Designing a minibinder against a possible bacterial NADPH dehydrogenase

The target was a possible NADPH dehydrogenase from bacteria.

Target sequence: MKKVLVISGHPDLENSTANKAIIESLTKKMPEITIHRLDKAIKNDNFDIEKEQEQLLQYDTYVFVSPFHWFYCSSLMKKWIDNVFSESFFQGGKIKGKNIVFSFTTGAPAEIYSHDGLLKHTVEELTLAISSIALYTGMNKLGYVVSNDMNFCTKEHGNERLQEVLKKAEKHADKIIELVK

Starting binder sequence: SRREEAEKALDIVEDMINFLEWAIEILRRALDDDDDDDDRRREIKELEEFLKMAQRDAEFLAAFLDENS

Folding the sequences together gives this model.
Amino acid sequence: MKKVLVISGHPDLENSTANKAIIESLTKKMPEITIHRLDKAIKNDNFDIEKEQEQLLQYDTYVFVSPFHWFYCSSLMKKWIDNVFSESFFQGGKIKGKNIVFSFTTGAPAEIYSHDGLLKHTVEELTLAISSIALYTGMNKLGYVVSNDMNFCTKEHGNERLQEVLKKAEKHADKIIELVK
Amino acid sequence: SRREEAEKALDIVEDMINFLEWAIEILRRALDDDDDDDDRRREIKELEEFLKMAQRDAEFLAAFLDENS
């Protein structure tokens, strides 16, 4: 059975709506997965790189779950990627052949992420910079799961919007499960 | 191919850099000295962090393409 590690890059997962709902749905539907919260692993603005690398080696499939802020995953997740996926770590084929899934949520509507929109690129196109890690490490990209328009603010939104976001988060989690099972 | 994928990624990262530089400029021009707008100041700092990350990604991709030419 393939071991799945979910890496949560939300800087404050406990207080998120969409990312928390996705993680909760994953845990409920696949209780055998392990959730690694980067917001808890970071100490004094740093990661214990050796510990992070040792954990990665124990798993067969990685799922990166992050809000998409402007053009990237969260800055927390980007920092983790840049520091943990060092050249010395992936040389020698230690993670070659492992699987990776990218999971992103945007607060903005999909129209912003289009060739005619403000950002002139889809979220999938923008993630090429992040997903290129699979290119030089030899990992297998199993796919991308993207959900747009996931913004929720208690001051501006009511229960109907909340239920909409929660339903989308559950469907988003189902797509992740289909890629990794 | 690996080269084609890296070339596309570099083109996208360069577009991201251009947009980030534009957005930072716009936000800085809107910032007022007697306006203690912590939210806008935080947004500028976050965009500056992303700009550094995008510039580093562009350098890495360019080096990758040079090694595999």

All structures and outcomes described here are computed predictions, not measurements.

1. The Glu46→Trp/Asp57→Tyr substitutions reduced predicted affinity for the target, so the starting design remained the running best. Both sat on the binder's second helix. Glu46 had no steady contact, but Asp57 had hydrogen-bonded to target Tyr72 and formed a salt bridge with target Lys78. Losing that charge may have hurt, although the variant could not be placed confidently and neither substitution was tested alone.

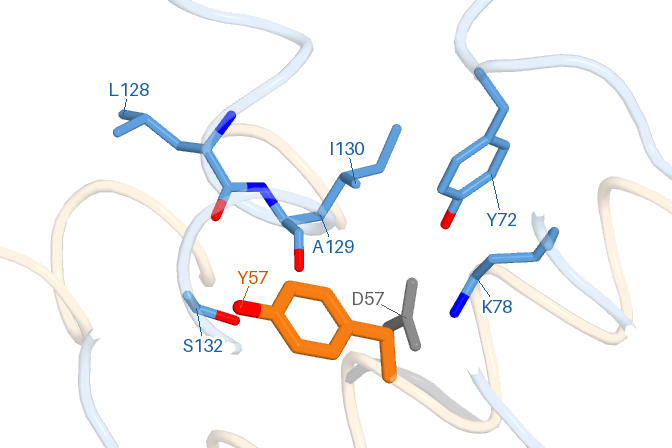
Asp57→Tyr laid onto the earlier design's pose, with the old side chain in gray, the new one in orange, and target residues including Tyr72 and Lys78 in blue. Here and below, any dashes link polar atoms that lie close in one sampled model; the text counts only contacts that most of the models share.

2. After Asp57→Glu, the binder was predicted to hold the target more loosely than the running best did, and the change was dropped. Glutamate keeps the negative charge but reaches one carbon farther. No reliable pose emerged, but the result suggests that the bonds to target Tyr72 and Lys78 depended on aspartate's length.

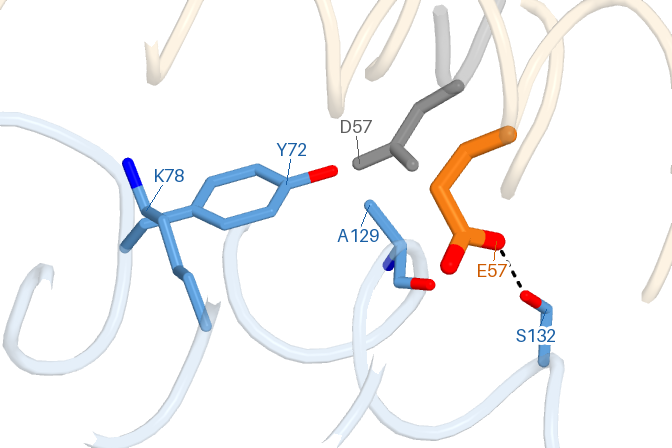
Asp57→Glu beside target Tyr72, Lys78, Ala129 and Ser132.

3. For modelled binding, Glu5→Met/Phe50→Asp/Asp57→Glu was harmful and was discarded. Glu5, on the binder's first helix, had formed a salt bridge with target Lys141, while Phe50, on the second, had rested against target His69, Tyr72 and Ser75. The new contacts were uncertain. Since Asp57→Glu had already hurt alone, this round said little about the other two substitutions.

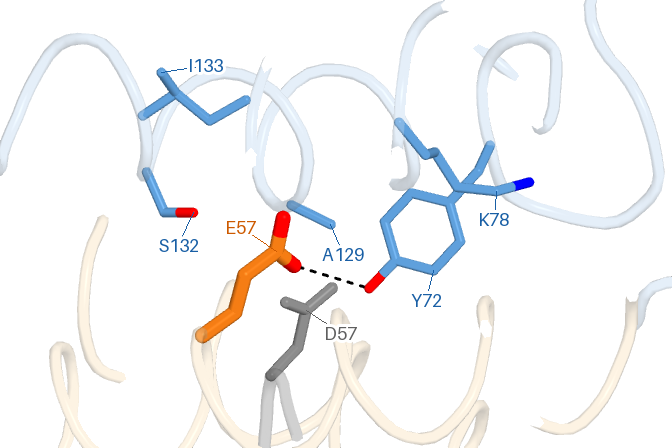
Asp57→Glu with target Tyr72, Lys78 and Ile133.

4. Phe50→Ile amounted to a neutral substitution for predicted binding and was not kept. It replaced the ring beside target His69, Tyr72 and Ser75 with a smaller, branched hydrophobic group. Where the isoleucine settled was unclear, but the binder apparently did not need an aromatic residue here.

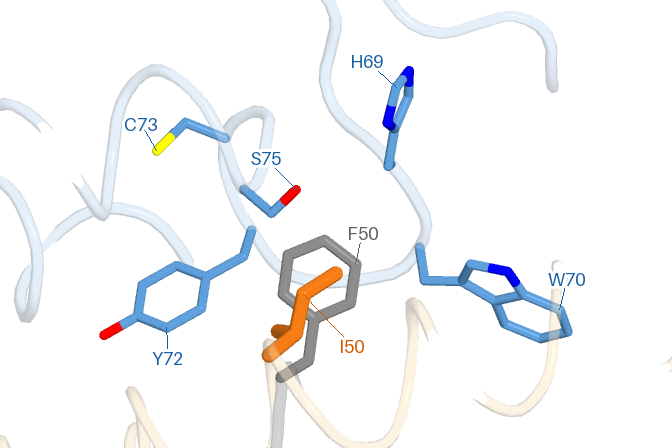
Phe50→Ile near target His69, Trp70, Tyr72 and Ser75.

5. Next came Glu5→Tyr/Glu49→Asn, and predicted affinity was maintained. The tyrosine gave up the salt bridge to target Lys141, instead hydrogen-bonding to target Ser131 and Lys141 and lying against Leu128, Ser132 and Leu135. On the binder's second helix, position 49 lost a faint contact with target Ser75. Gains and losses may have cancelled, and the running best stood.

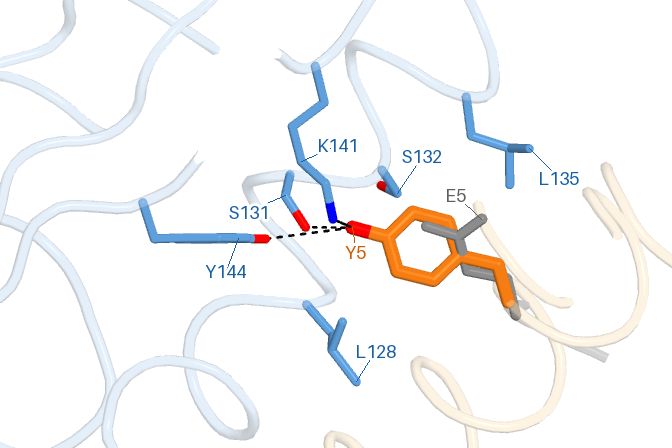
Glu5→Tyr among target Leu128, Ser131, Leu135 and Lys141.

6. The Val13→Gln substitution enhanced predicted affinity and became part of the running best. On the binder's first helix, valine had leaned on target Ala129, whereas the longer, polar glutamine hydrogen-bonded to target Tyr72. That bond plausibly outweighed the packing lost elsewhere, between binder Phe19 and target Trp70 and between binder Arg56 and target Asp82.

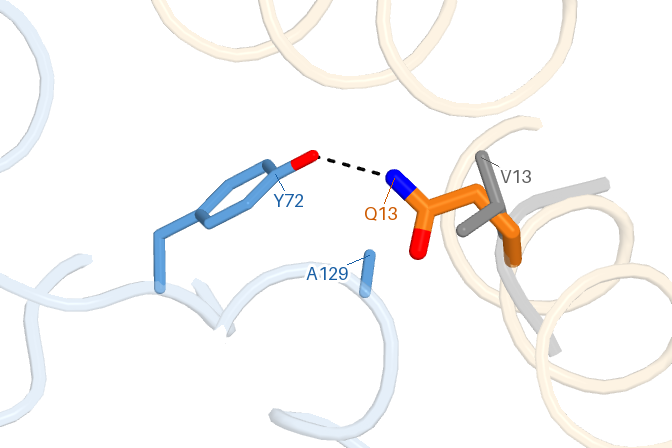
Val13→Gln with target Tyr72 and Ala129.

7. After Ile12→Leu/Ala54→Glu, the modelled binder held on far more loosely than the running best, and the pair was rejected. Ile12, on the first helix, had fitted against target His121, Glu125 and Leu126, and Ala54, on the second, against target Tyr72. A charged glutamate may have been hard to fit in an alanine's space, or leucine's different branching may have been awkward. With no dependable pose, the cause remained open.

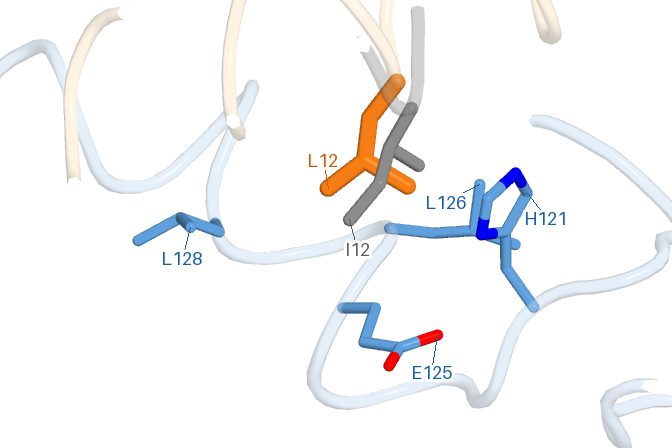
Ile12→Leu beside target His121, Glu125, Leu126 and Leu128.

8. For predicted binding, Asp15→Ser/Met53→Tyr was harmful, so neither was retained. On the first helix, the shorter serine only grazed target His121, to which aspartate had hydrogen-bonded. On the second, methionine had touched target Lys78 and made a backbone hydrogen bond to target Tyr72; tyrosine lay against both and Ser75, without that bond. The lost hydrogen bonds may have cost more than the added packing repaid.

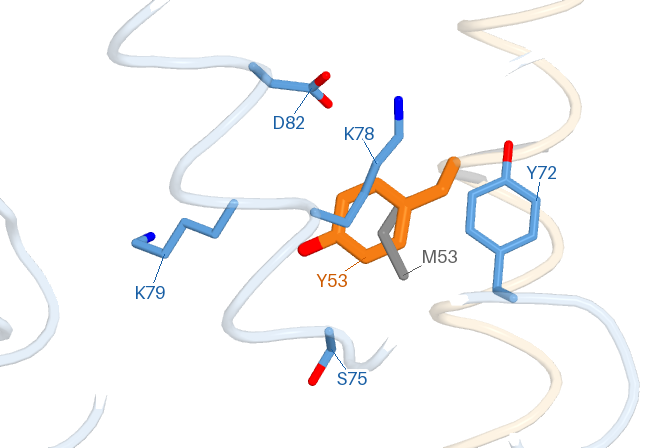
Met53→Tyr near target Tyr72, Ser75 and Lys78.

9. Glu46→Tyr/Phe64→Val was a downgrade to computed binding and went no further. Both were on the binder's second helix, where Glu46 had brushed target Trp70 and Phe64 had packed against target Tyr136. Valine may have been too small to replace that aromatic contact, but the variant's placement was uncertain and the new tyrosine could also have been responsible.

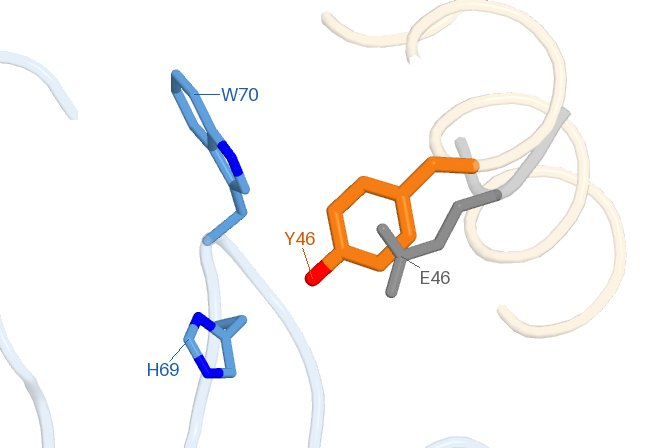
Glu46→Tyr with target His69 and Trp70.

10. With Glu5→Met/Phe50→Tyr, predicted affinity held steady, leaving the running best unchanged. Tyrosine kept the ring's contacts with target His69, Trp70 and Tyr72 and added hydrogen bonds to His69 and the Ser75 backbone. Methionine, however, exchanged the salt bridge to target Lys141 for a glancing contact with Leu135, and binder Met53 lost its backbone bond to target Tyr72. These effects may have offset one another.

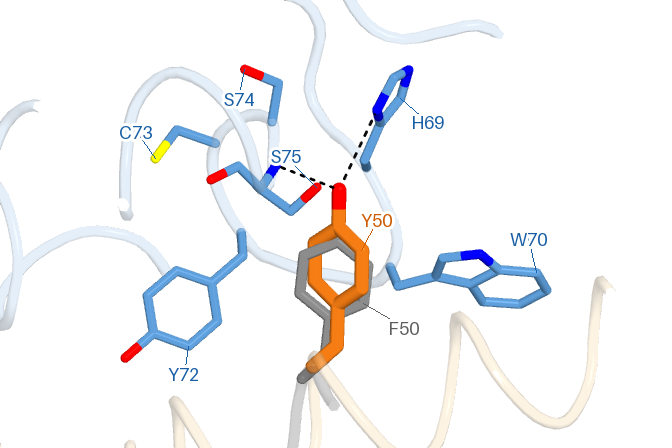
Phe50→Tyr among target His69, Trp70, Tyr72 and Ser75.

11. The Lys8→Arg/Asp15→Glu substitutions were neutral with respect to predicted affinity and were not adopted. Both preserved a charge on the binder's first helix. Arginine, like lysine, formed a salt bridge with target Glu125 and lay along Glu125 and Leu128, while glutamate kept the hydrogen bond to target His121. These sites seemed to tolerate a longer side chain.

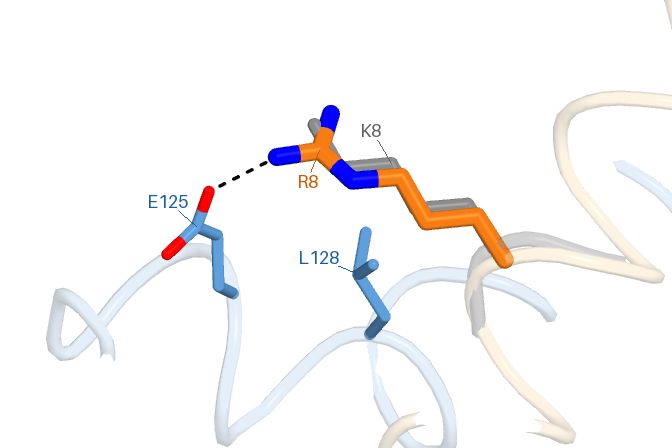
Lys8→Arg beside target Glu125 and Leu128.

12. After Asp57→Phe, the binder was expected to grip the target far more loosely than the running best, which stayed in place. Aspartate had nestled against target Tyr72 and Ala129, bonding to Tyr72 and pairing with Lys78. Phenylalanine can supply neither the hydrogen bond nor the salt bridge, and no convincing pose was found. The acid seemed valuable despite the like charge of target Asp82 nearby.

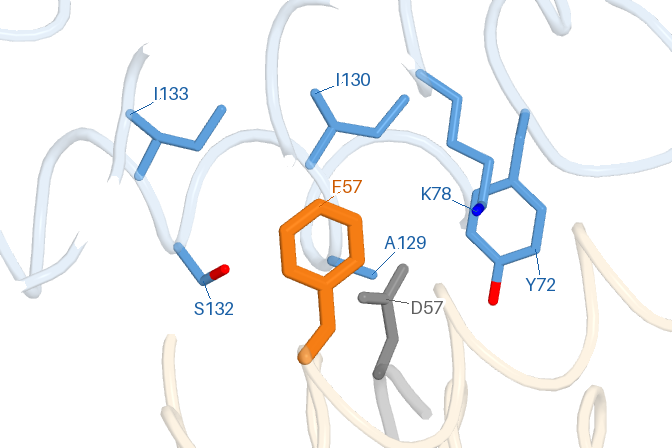
Asp57→Phe with target Tyr72, Lys78, Ala129 and Ile133.

13. For modelled binding, Arg2→Glu/Asp15→Glu was inconsequential and was left behind. At the start of the first helix, binder position 2 touched target Leu135 with either charge, suggesting that the contact relied on the side chain's carbon stem. Binder Glu15 again preserved the hydrogen bond to target His121.

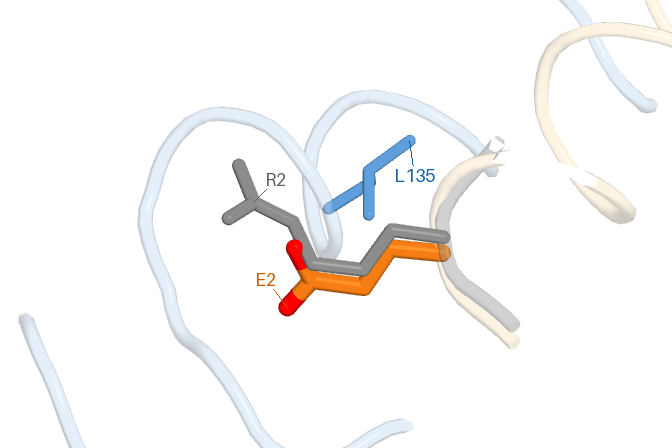
Arg2→Glu next to target Leu135.

14. Met16→Phe/Asp57→Lys was a large downgrade to predicted binding and was discarded. Met16, on the binder's first helix, had lain against target Phe71 and Leu126, where a rigid ring might fit less easily. Lysine put a positive charge at the position that had paired with target Lys78. Repulsion was a plausible cause, but the binding arrangement was unresolved and the two effects could not be separated.

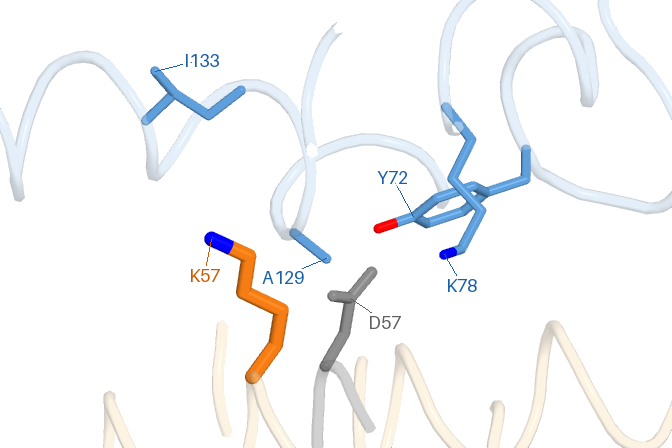
Asp57→Lys near target Tyr72, Lys78, Ala129 and Ile133.

15. Next came Ile12→Val/Leu20→Arg, and predicted affinity improved, giving a new running best. On the first helix, valine retained the contacts with target His121, Glu125 and Leu126. Arginine kept leucine's packing against target Phe71 and added a hydrogen bond to the backbone of target Trp70. Elsewhere, binder Gln13 gained packing with target Tyr72 and binder Glu46 bonded to target Trp70, while binder Met53 lost its backbone bond, and Ala54 its packing, with target Tyr72. Arginine's greasy stem and polar tip may have suited this loop, though neither substitution was isolated.

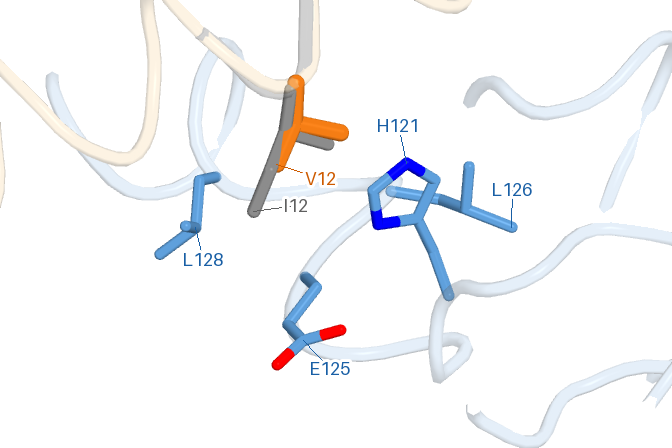
Ile12→Val with target His121, Glu125, Leu126 and Leu128.

16. The Ala23→Leu/Met53→Phe substitutions enhanced computed affinity, and both were carried forward. On the first helix, leucine just reached target Trp70 and Phe71, where alanine had made no steady contact. Phenylalanine kept methionine's contacts with target Ser75 and Lys78 and added Tyr72, while binder Gln13 settled against target Ala129. Broader hydrophobic coverage may explain the pair's gain. Tyrosine had made similar contacts in round 8, so that loss may have come from its hydroxyl or from the accompanying Asp15→Ser.

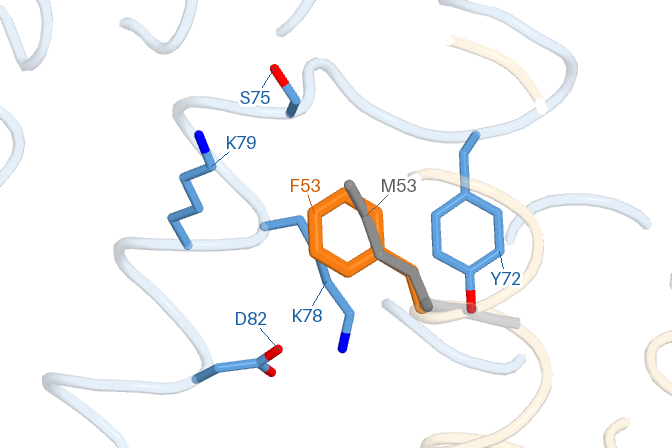
Met53→Phe among target Tyr72, Ser75, Lys78, Lys79 and Asp82.

17. After Glu49→Asp/Phe50→Ile/Phe60→Val, the binder was predicted to hold on more tightly than the running best, and replaced it. All three shortened side chains on the second helix. Position 49 still skimmed target Ser75 and position 60 still met target Tyr136, while Ile50 kept target Tyr72 and Ser75 but released His69, Trp70 and Ser74. Around target Trp70, binder Leu27 gained packing, binder Glu43 traded packing for a backbone hydrogen bond, and binder Glu46 moved its hydrogen bond to target His69. Binder Arg2 lost a bond to the backbone of target Leu135. Smaller side chains may have let the helices resettle, but the contacts did not clearly explain the gain, and Phe50→Ile alone had been neutral in the starting design.

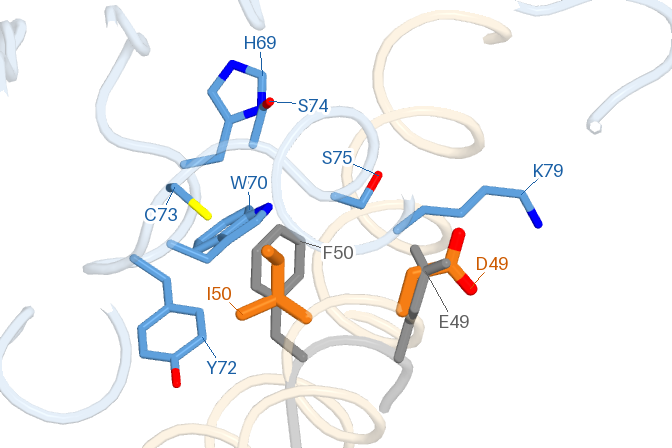
Phe50→Ile and Glu49→Asp near target His69, Trp70, Tyr72, Ser75 and Lys79.

18. For predicted binding, Trp22→Glu/Glu43→Gln made little difference and was not kept. Position 22, on the first helix, had no lasting target contact with either residue. Position 43 bonded to target Trp70 through its backbone, which probably made the side chain's charge unimportant. Binder Ile50 gained a contact with target Trp70, without evident benefit.

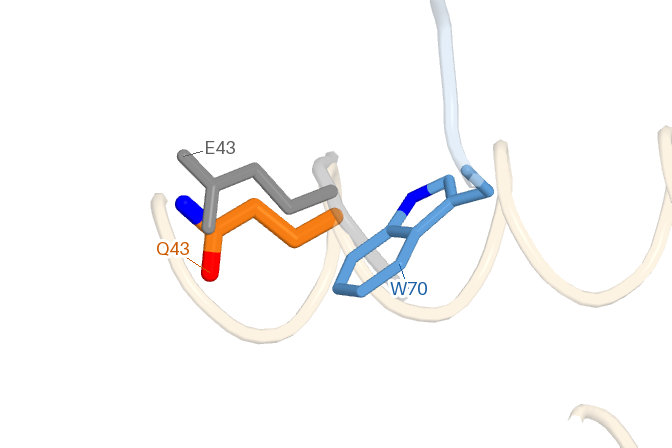
Glu43→Gln beside target Trp70.

The best design overall came from round 17 and carried Ile12→Val/Val13→Gln/Leu20→Arg/Ala23→Leu/Glu49→Asp/Phe50→Ile/Met53→Phe/Phe60→Val. Its predicted binding was far better than the starting design's, and its interface was modelled with confidence.

Final binder sequence: SRREEAEKALDVQEDMINFREWLIEILRRALDDDDDDDDRRREIKELEDILKFAQRDAEVLAAFLDENS

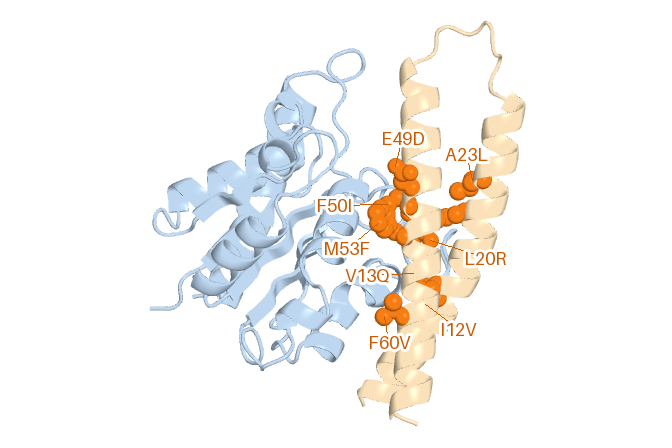
The whole final complex, with the target in pale blue, the binder in pale orange, and side chains that differ from the start as orange spheres.

The predictions favored a binder with well-fitted polar contacts around target Tyr72. Binder Asp57 bonded to that tyrosine and paired with target Lys78, while binder Gln13 reached the same tyrosine from the other helix. These were the best-supported preferences, because single substitutions tested both positions.

Around that center, the favored design covered target Trp70 and Phe71 with the binder's hydrophobic Met16, Phe19, Leu23, Leu27 and Leu47. Binder Arg20 bonded to that loop's backbone, binder Glu46 to target His69 and Ser75, and binder Phe53 lay across the target helix bearing Lys78. Modest branched side chains sufficed at binder positions 12, 50 and 60. The predictions also supported keeping an acid at binder position 15 for target His121, a positive charge at 8 for target Glu125, and phenylalanine at 64 for target Tyr136, though this evidence came from combined substitutions. Binder positions 2, 5, 22 and 43 appeared more forgiving.

Above all, the predictions argued against replacing binder Asp57, since every variant that did so fared worse, even with glutamate. More tentatively, they discouraged putting a large, charged residue at binder position 54 or shrinking the side chains at 15 and 64.